# Nanobody substitutions against an ASCH domain-containing protein

A glutamate projected from a helix of the target, an ASCH domain-containing protein from Enterobacterales, and met both ends of the starting nanobody's third binding loop. All the structures and binding effects described here were predicted by computation, and none was measured.

Target sequence: MISKEILAAKYPTAVYAAFGDSSELADELAELIASGVKTGSCGSLAGCIEENAFPVIGAYGIVENGSGVPVCVIRTTRLHLLRFSEMTDELARKEREGDLSLDYWKKEHQRFFEGEGTFTEDMEVIFEEFSLIERIQ

Starting nanobody: QLQLVESGGGLVQAGGSLRLSCTASGSTSYAGWFRQGPGKEREFVASIWVNDGSTYYVDSVKGRFTISRDNAKNTLYLQMNSLKSEDTAVYYCAASRYSYRRAYTHWGKGTRVTVSS

Folding the sequences together gives this model.
């Protein structure tokens, strides 16, 4: 198990974050990332601009579960700028949600973006691809 | 840009109570309180998930501190009971609004809490 001090020293620029919009979902997504099967995530371009929080290719991230406990380190490998309506089966599958279909992906992300207040069919999204670097345990 | 303003800090005797407020200029999705004591690094105190209401606390404050929200007022609270001298710190509110990664992207300037023995 890596101590907080060793983790901070090894990844001094890593951003700590949870994925998902609830504690329960954050736990589930963190486990999927830590197992190495979830390699993508998607956010609104408008949200990234408003928060001034863009993923950066080559940057390290420390994934937290729903209770804020670090579970793994990832590294951003690709970014895709596209419209919500242009999402592909291939990219959607990388999020490892539901039955892995594009239809499931669109329904869940429409609900997410509607909750954010950013949803339109023409909205631009950033799809981030990342790889698992190591587990924290 | 989301702005966060803390209030409610002050001087209080050990064993006393204090309620901190953090008013946000817009809605937030994930929010929390951090603190920095004299000569110490900033540490996590408490967090709340807006969608399901789940809360989490650092062990040293469990049972004594309560985080809560008033969504209509975009206001985050920290009720601090049974205060100890170790709780003396500058308390910071932190939150995110639109990030698909729930990182603390916005921070207040802090409010000072001094617990006298």
């Amino acid at each position: 198990m890596i101590s907080k001090e060793i983790l901070a020293a090894k990844y001094p620029t890593a951003v700590y974050a949870a994925f998902g919009d609830s504690s329960e979902l954050a736990d589930e997504l963190a486990e999927l990332i830590a197992s190495g099967v979830k390699t993508g995530s998607c956010g609104s371009l408008a949200g990234c601009i408003e928060e001034n929080a863009f993923p950066v290719i080559g940057a390290y991230g420390i994934v937290e579960n729903g209770s804020g406990v670090p579970v793994c380190v990832i590294r951003t490998t690709r970014l895709h700028l596209l419209r919500f309506s242009e999402m592909t089966d291939e990219l959607a599958r990388k999020e490892r949600e539901g039955d892995l279909s594009l239809d499931y992906w669109k329904k869940e992300h429409q609900r997410f973006f509607e909750g954010e207040g950013t949803f339109t069919e023409d909205m631009e999204v950033i799809f981030e691809e990342f790889s698992l670097i190591e587990r924290i345990q | 840009q989301l702005q966060l303003v803390e209030s409610g800090g002050g001087l209080v005797q050990a064993g006393g109570s204090l309620r901190l407020s953090c008013t946000a200029s817009g809605s937030t999705s994930y929010a929390g309180w951090f603190r920095q004591g004299p000569g110490k690094e900033r540490e996590f105190v408490a967090s709340i998930w807006v969608n399901d209401g789940s809360t989490y606390y650092v062990d040293s404050v469990k049972g004594r501190f309560t985080i809560s929200r008033d969504n209509a007022k975009n206001t985050l609270y920290l009720q601090m009971n049974s205060l100890k001298s170790e709780d003396t710190a500058v308390y910071y509110c932190a939150a995110s609004r639109y990030s698909y990664r729930r990182a603390y992207t916005h921070w207040g300037k802090g409010t000072r809490v001094t617990v006298s023995s």

Numbering runs sequentially along each chain, with no antibody scheme. The glutamate was target Glu51, part of an acidic surface that included Asp21, Glu50, Glu116 and Glu128. The binder's third loop, around Arg97 to His106, lay across this surface, while its Trp49, Asn51, Asp52 and Tyr56 gathered around target Asp21 to Ser23 and Gly66.

## Ser96→Met/Arg97→Asn

Ser96→Met/Arg97→Asn sent computed binding far below that of the starting design. Binder Ser96 had only grazed target Glu51, while the backbone of Arg97 had hydrogen-bonded to it. The mutant could not be placed reliably, so its contacts were unknown. Methionine may have crowded the base of the loop, or the acidic surface may have favored arginine's positive charge.

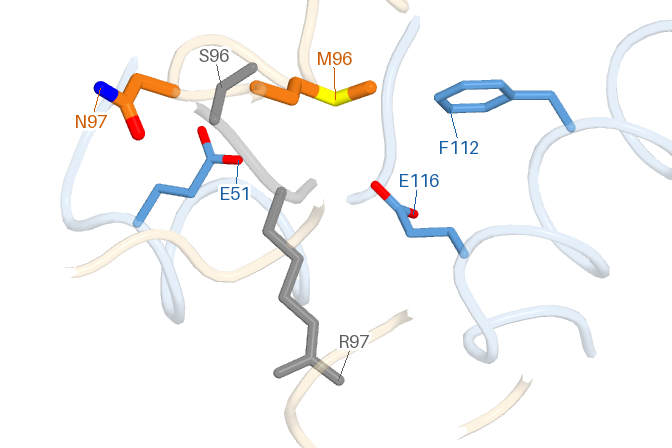
Ser96→Met/Arg97→Asn, with old side chains in gray, new ones in orange, and target Glu51, Phe112 and Glu116 in blue. Throughout, dashed lines are the polar contacts of just the one model drawn; only those that persist from model to model count as bonds in the text.

## Asp52→Glu/Tyr100→Gly

Computed binding fell steeply with Asp52→Glu/Tyr100→Gly. Binder Asp52 had hydrogen-bonded to the backbone of target Ser23. Binder Tyr100 had rested against target Phe19, Ser41 to Gly43, Cys48 and Phe112, and hydrogen-bonded to Glu128. No dependable pose emerged. Glycine removed the whole ring and glutamate lengthened the acidic side chain, and either could have contributed.

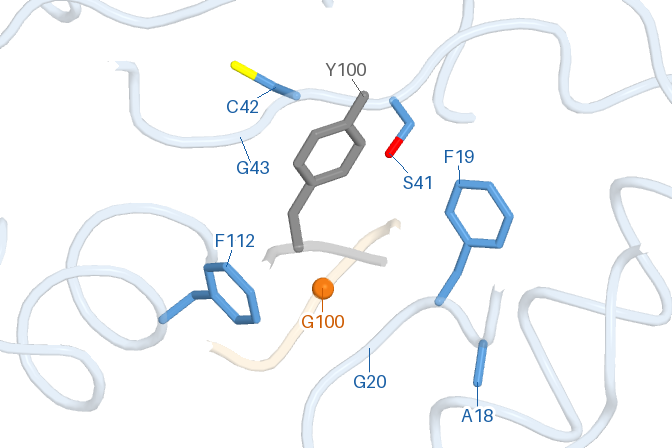
Tyr100→Gly beside target Phe19, Ser41, Cys42, Gly43 and Phe112.

## Arg102→Asn/Thr105→Val

With Arg102→Asn/Thr105→Val, computed binding went up, and this mutant became the best design so far. Binder Asn102 gave up arginine's packing against target Asp21 and Phe112, but kept the hydrogen bonds to the backbone of Ala18 and Gly20 and added another to Ala18. A short amide is well suited to pairing with exposed backbone. Binder Val105 packed against target Glu51, where threonine had made a hydrogen bond.

Nearby, target Glu50 gained a salt bridge from binder Arg97 and a hydrogen bond from binder Tyr98, although binder Tyr100 lost touch with target Phe19 and Phe112. The benefit may have come from this resettling of the loop, and neither substitution could be credited alone.

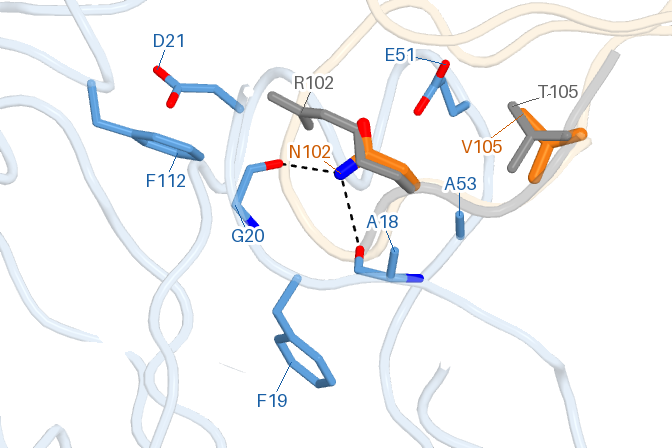
Arg102→Asn/Thr105→Val with target Ala18, Gly20, Asp21, Glu51 and Phe112.

## Asn51→Gly

Asn51→Gly lowered computed binding relative to the best design so far. Binder Asn51 had hydrogen-bonded to the backbone of target Asp21, which glycine hardly reached. The backbone hydrogen bond from binder Tyr98 to target Glu51 also disappeared. The asparagine probably served as a small polar anchor, and glycine's flexibility may have added to the cost of removing it.

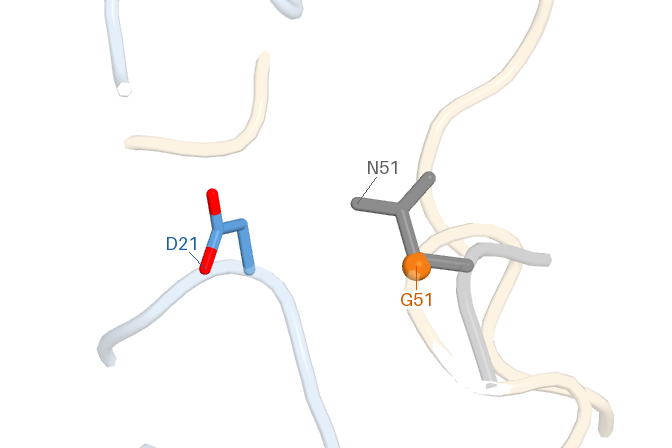
Asn51→Gly next to target Asp21.

## Tyr100→Gly/Val105→Ile

A large drop in computed binding followed Tyr100→Gly/Val105→Ile. In the best design so far, binder Tyr100 had covered target Ser41 to Gly43, Cys48 and Pro55 and bonded to Glu128, while binder Val105 had leaned on target Glu51. The mutant had no trustworthy pose. Losing the ring was the larger chemical change, but isoleucine's extra bulk could also have mattered.

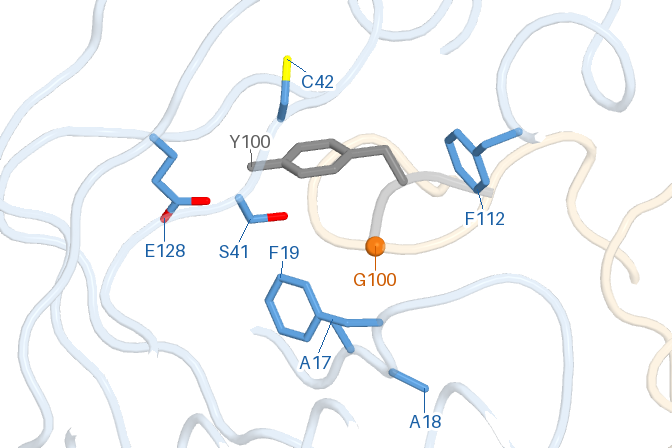
Tyr100→Gly among target Phe19, Ser41, Cys42, Phe112 and Glu128.

## Asn51→Arg/Ser99→Val

Computed binding went down with Asn51→Arg/Ser99→Val. Binder Arg51 traded the hydrogen bond to the backbone of target Asp21 for a salt bridge with that residue, but also came close to the positive charge of target Arg111. Binder Val99 kept serine's contacts with target Asp21, Phe112 and Glu116, while binder Tyr100 lost its packing against target Ser41. Repulsion and the lost hydrogen bond may have outweighed the salt bridge, though a cost from valine could not be excluded.

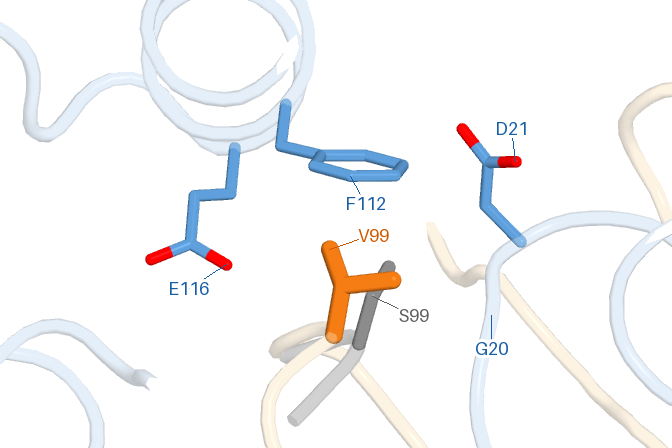
Ser99→Val with target Gly20, Asp21, Phe112 and Glu116.

## Trp49→Thr/Tyr100→Ser

Trp49→Thr/Tyr100→Ser cut computed binding sharply. Binder Trp49 had spread over target Ala18, Asp21 to Ser23, Ala26 and Gly66, hydrogen-bonding to the Gly66 backbone, while binder Tyr100 had covered the patch around target Cys42. The mutant could not be positioned with confidence. Small hydroxyl-bearing side chains probably could not replace the broad rings, although the share of each loss was unknown.

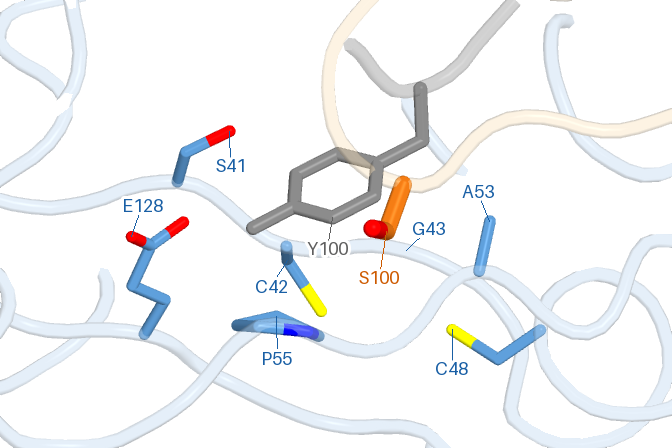
Tyr100→Ser facing target Ser41, Cys42, Cys48, Pro55 and Glu128.

## Tyr98→Asn/Arg101→Ser

The Tyr98→Asn/Arg101→Ser mutant showed much lower computed binding. Binder Tyr98 had lain along the target helix at Gly47, Glu50 and Glu51, also reaching Glu116 and Thr118. Binder Arg101 had packed against target Ala17 and Phe19 and formed a salt bridge with Glu128. With no reliable pose to inspect, the likely explanation was a combined loss of packing surface and complementary charge.

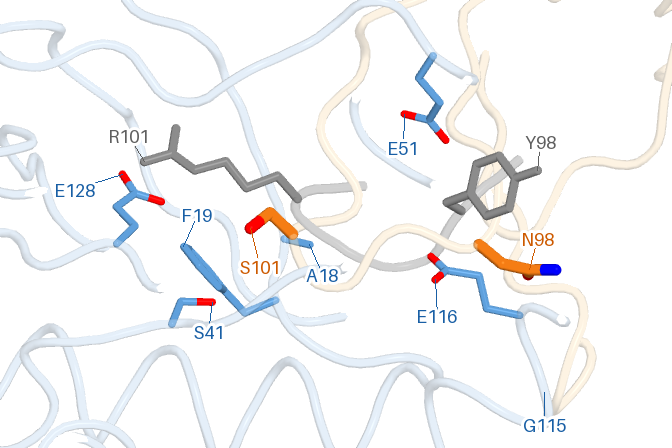
Tyr98→Asn/Arg101→Ser with target Phe19, Glu51, Glu116 and Glu128.

## Tyr98→His

Tyr98→His brought computed binding down. Histidine still packed against target Gly47 and Glu51, but lost tyrosine's hydrogen bond to Glu50 and its packing against Glu50, Glu116 and Thr118. The backbone of binder Ser99 also lost its hydrogen bond to target Glu116. An aromatic ring alone was apparently insufficient here, and tyrosine's length and hydroxyl seemed to fit better.

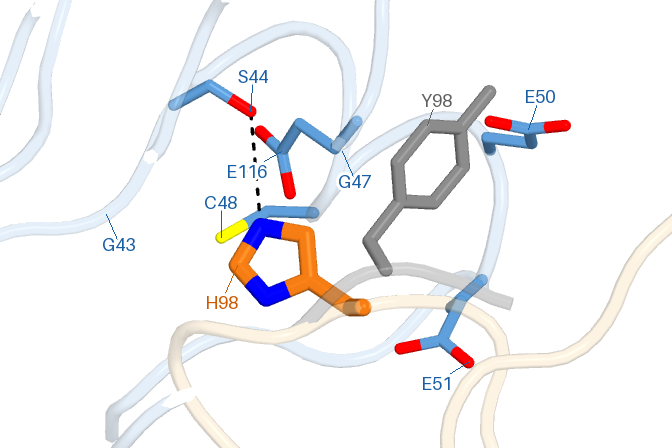
Tyr98→His against target Gly47, Glu50, Glu51 and Glu116.

## Trp49→Tyr/Arg101→Leu

Computed binding dropped a long way with Trp49→Tyr/Arg101→Leu, and no convincing pose was found. Tyrosine is aromatic, but may not have reproduced tryptophan's reach from target Ala18 to the Gly66 backbone. Leucine could in principle pack against target Ala17 and Phe19, but could not replace arginine's salt bridge with Glu128. Either change might have been responsible.

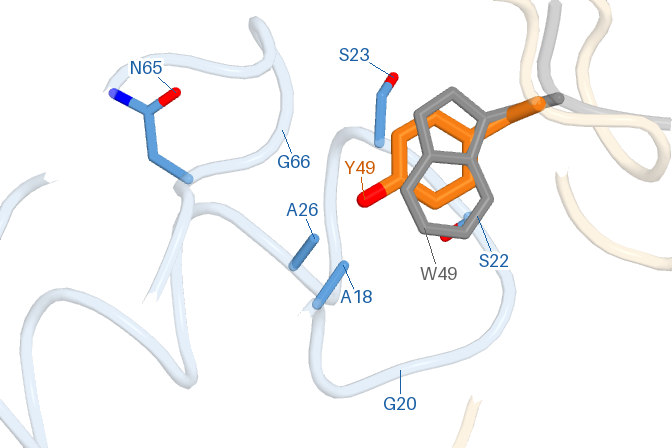
Trp49→Tyr near target Ala18, Ser22, Ser23, Ala26 and Gly66.

## Tyr56→Ile/Ser96→Ala

Tyr56→Ile/Ser96→Ala raised computed binding, and both substitutions were carried forward. Binder Tyr56 had hydrogen-bonded to target Ser23 and packed against Gly66 and Ser67, whereas isoleucine touched only Ser67. Binder Ala96, like serine, merely brushed target Glu51. The backbone pairing with target Ala18 shifted from binder Asn102 to Arg101.

These contacts did not readily explain the gain. A smaller residue at binder position 56 or a less polar one at 96 might have helped the loops settle.

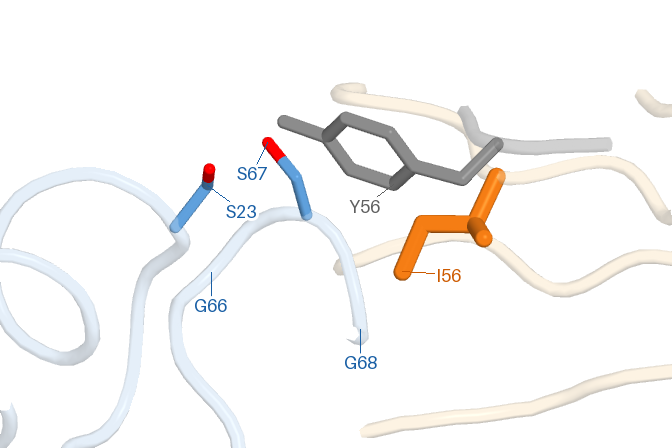
Tyr56→Ile beside target Ser23, Gly66, Ser67 and Gly68.

## Tyr30→Arg

Computed binding rose with Tyr30→Arg, making this the best design so far. Tyr30, in the binder's first loop, had made no lasting contact with the target, but arginine formed a salt bridge with target Glu64. Elsewhere, binder Asn102 gained packing against target Ala18, while binder Tyr98 lost target Thr118 and binder Ser99 lost its hydrogen bond to target Glu116. The new charge pair probably drove the gain, since it recruited a position that had contributed little to the interface.

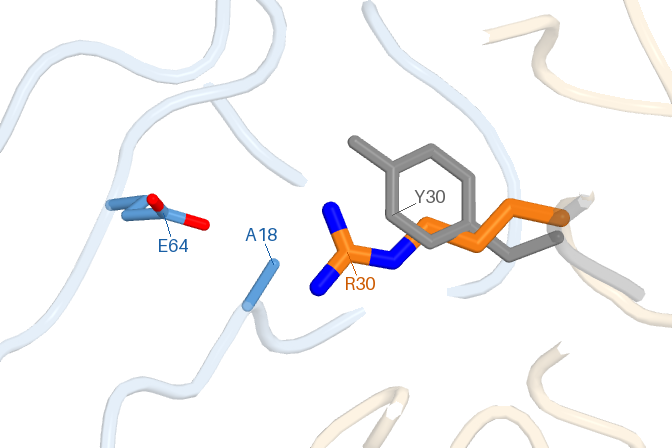
Tyr30→Arg with target Ala18 and Glu64.

## Tyr100→Gly

On its own, Tyr100→Gly reduced computed binding. The ring's packing from target Ser41 to Pro55 and its hydrogen bond to Glu128 gave way to a backbone hydrogen bond with Ser41. Binder Arg97 and Tyr98 also lost contacts with the target helix, and new hydrogen bonds to target Asp21 and Glu116 apparently did not compensate.

This isolated the value of the tyrosine, which may also have braced its neighbors. The earlier mutants containing Gly100 fell further, perhaps because of their second substitutions or their different parent designs.

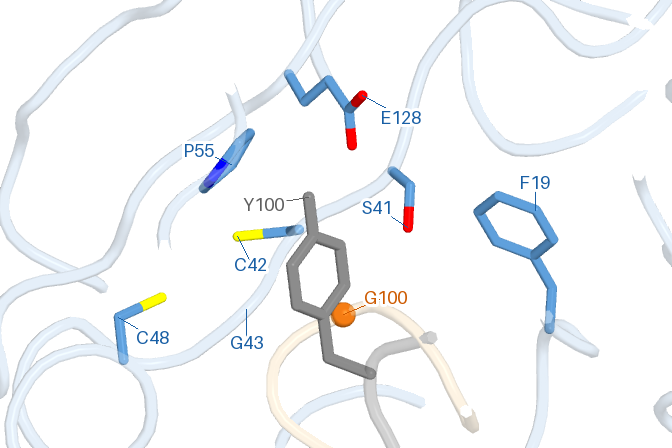
Tyr100→Gly with target Ser41, Cys42, Gly43, Cys48, Pro55 and Glu128.

## Tyr98→Ser/Tyr100→Asp

Tyr98→Ser/Tyr100→Asp drove computed binding far down. The binder adopted a different pose, in which its Ser98 hydrogen-bonded to target Ser44, Glu51 and Glu116, and its Asp100 met target Phe19 and Ser41. Most of the tyrosines' packing was gone, as were their hydrogen bonds to target Glu50 and Glu128. The new polar contacts seemed a poor exchange for the rings, and aspartate brought negative charge to an already acidic surface.

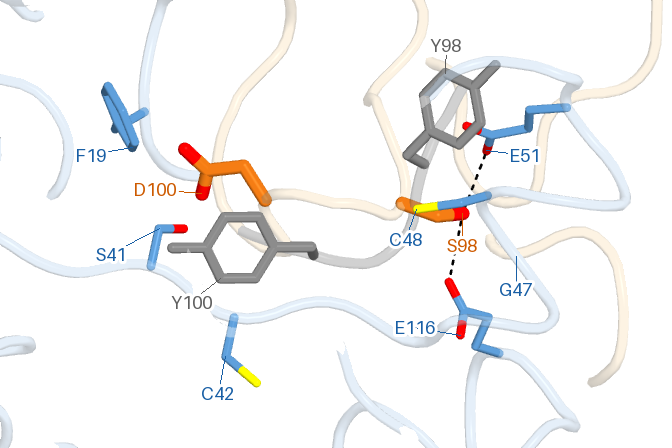
Tyr98→Ser/Tyr100→Asp, with the old binder laid onto the new pose, near target Phe19, Ser41, Glu51 and Glu116.

## Asp52→His

Asp52→His alone produced a steep fall in computed binding. Binder Asp52 had packed against target Ser22 and Ser23, hydrogen-bonding to both the backbone and the side chain of Ser23. That serine lay at the start of a helix, where exposed backbone NH groups often welcome a carboxylate. The bulkier, mostly neutral histidine probably could not fill this role, though the mutant gave no reliable pose to confirm it.

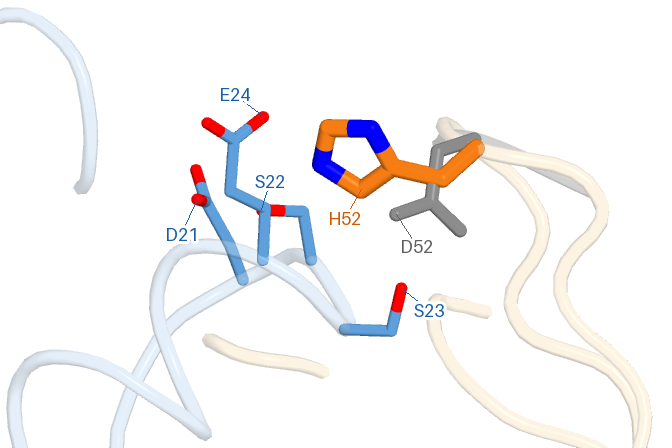
Asp52→His, with the mutant laid onto the earlier design's pose, beside target Asp21, Ser22, Ser23 and Glu24.

## Arg101→Phe/Asn102→Arg

With Arg101→Phe/Asn102→Arg, computed binding went down heavily. Binder Phe101 only skimmed target Val15 to Ala17, losing the salt bridge to Glu128 and the backbone pairing with Ala18. Binder Arg102 touched target Val15 instead of bonding to Ala18 and Gly20, and binder Arg30 lost its salt bridge to target Glu64. Arginine at binder position 102 had been accommodated in the starting design, so suspicion fell more on the loss of Arg101, although that change was never tested alone.

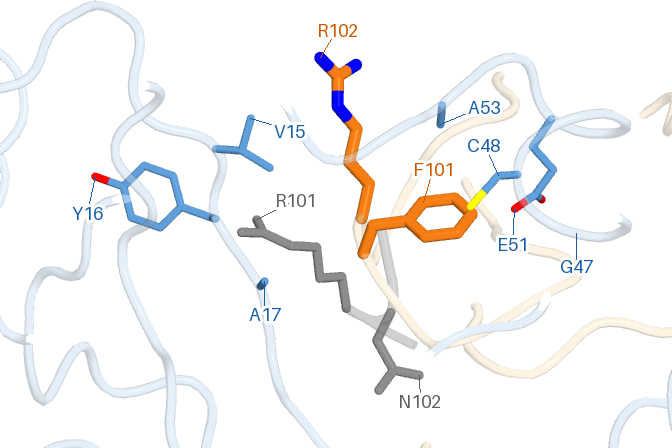
Arg101→Phe/Asn102→Arg with target Val15, Tyr16, Ala17, Cys48 and Glu51.

## Ile56→Trp

Computed binding declined with Ile56→Trp. Tryptophan kept the contact with target Ser67, added packing against Gly66, and hydrogen-bonded to Ser23 and the Gly66 backbone. However, binder Asp52 lost its hydrogen bond to the side chain of target Ser23. A large ring here may have competed with the aspartate, which would also fit the earlier gain when binder Tyr56 was replaced. Richer contacts at one position did not make a better interface overall.

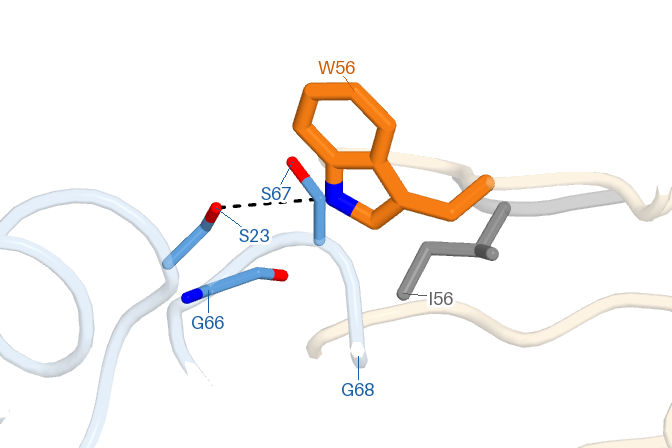
Ile56→Trp next to target Ser23, Gly66, Ser67 and Gly68.

## Trp49→Asn/Ala96→Asn

Trp49→Asn/Ala96→Asn left computed binding far lower. Binder Asn49 made only glancing contact with target Asp21 to Ser23, without tryptophan's broad packing or its hydrogen bond to Gly66. Binder Asn96 remained at the fringe of target Glu51, while binder Ser99 and Asn102 lost packing against target Asp21 and Ala18, respectively. The contacts pointed toward the missing tryptophan, but a cost from enlarging binder position 96 remained possible.

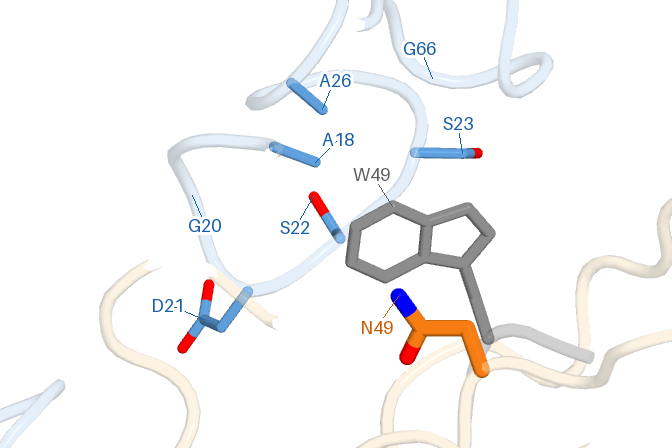
Trp49→Asn among target Ala18, Asp21, Ser22, Ser23, Ala26 and Gly66.

## The final design and what the target wants

The best design overall was the mutant that introduced Arg30. It carried Tyr30→Arg/Tyr56→Ile/Ser96→Ala/Arg102→Asn/Thr105→Val, had a confidently predicted interface, and stood far above the start in computed binding.

Final nanobody: QLQLVESGGGLVQAGGSLRLSCTASGSTSRAGWFRQGPGKEREFVASIWVNDGSTIYVDSVKGRFTISRDNAKNTLYLQMNSLKSEDTAVYYCAAARYSYRNAYVHWGKGTRVTVSS

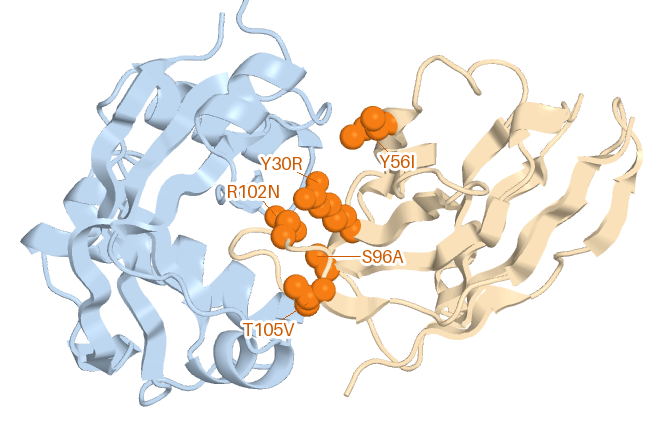
The whole final complex, with the target in pale blue, the binder in pale orange, and side chains that differ from the start as orange spheres.

The predictions favored a binder built around large aromatic side chains that could also hydrogen-bond. Its Tyr98 lay along the target helix bearing Glu50 and Glu51, its Tyr100 covered the target strand around Cys42, and its Trp49 spanned target Ala18, Ser23 and Gly66. Single substitutions supported both tyrosines, whereas Trp49 was only changed alongside other residues.

They also favored short polar side chains against the target's backbone from Ala18 to Ser23, namely binder Asn51, Asp52 and, less certainly, Asn102. Positive charge appeared useful where it had an acidic partner, with binder Arg30, Arg97 and Arg101 meeting target Glu64, Glu50 and Glu128, respectively. Modest nonpolar residues suited binder positions 56, 96 and 105, though each arrived as part of a pair.

The changes to avoid, by these predictions, were shrinking the binder's aromatic anchors, replacing its Asn51, Asp52 or Arg101, and putting a bulky ring at its position 56. Adding positive charge near target Arg111 also looked unfavorable, even with a salt bridge available.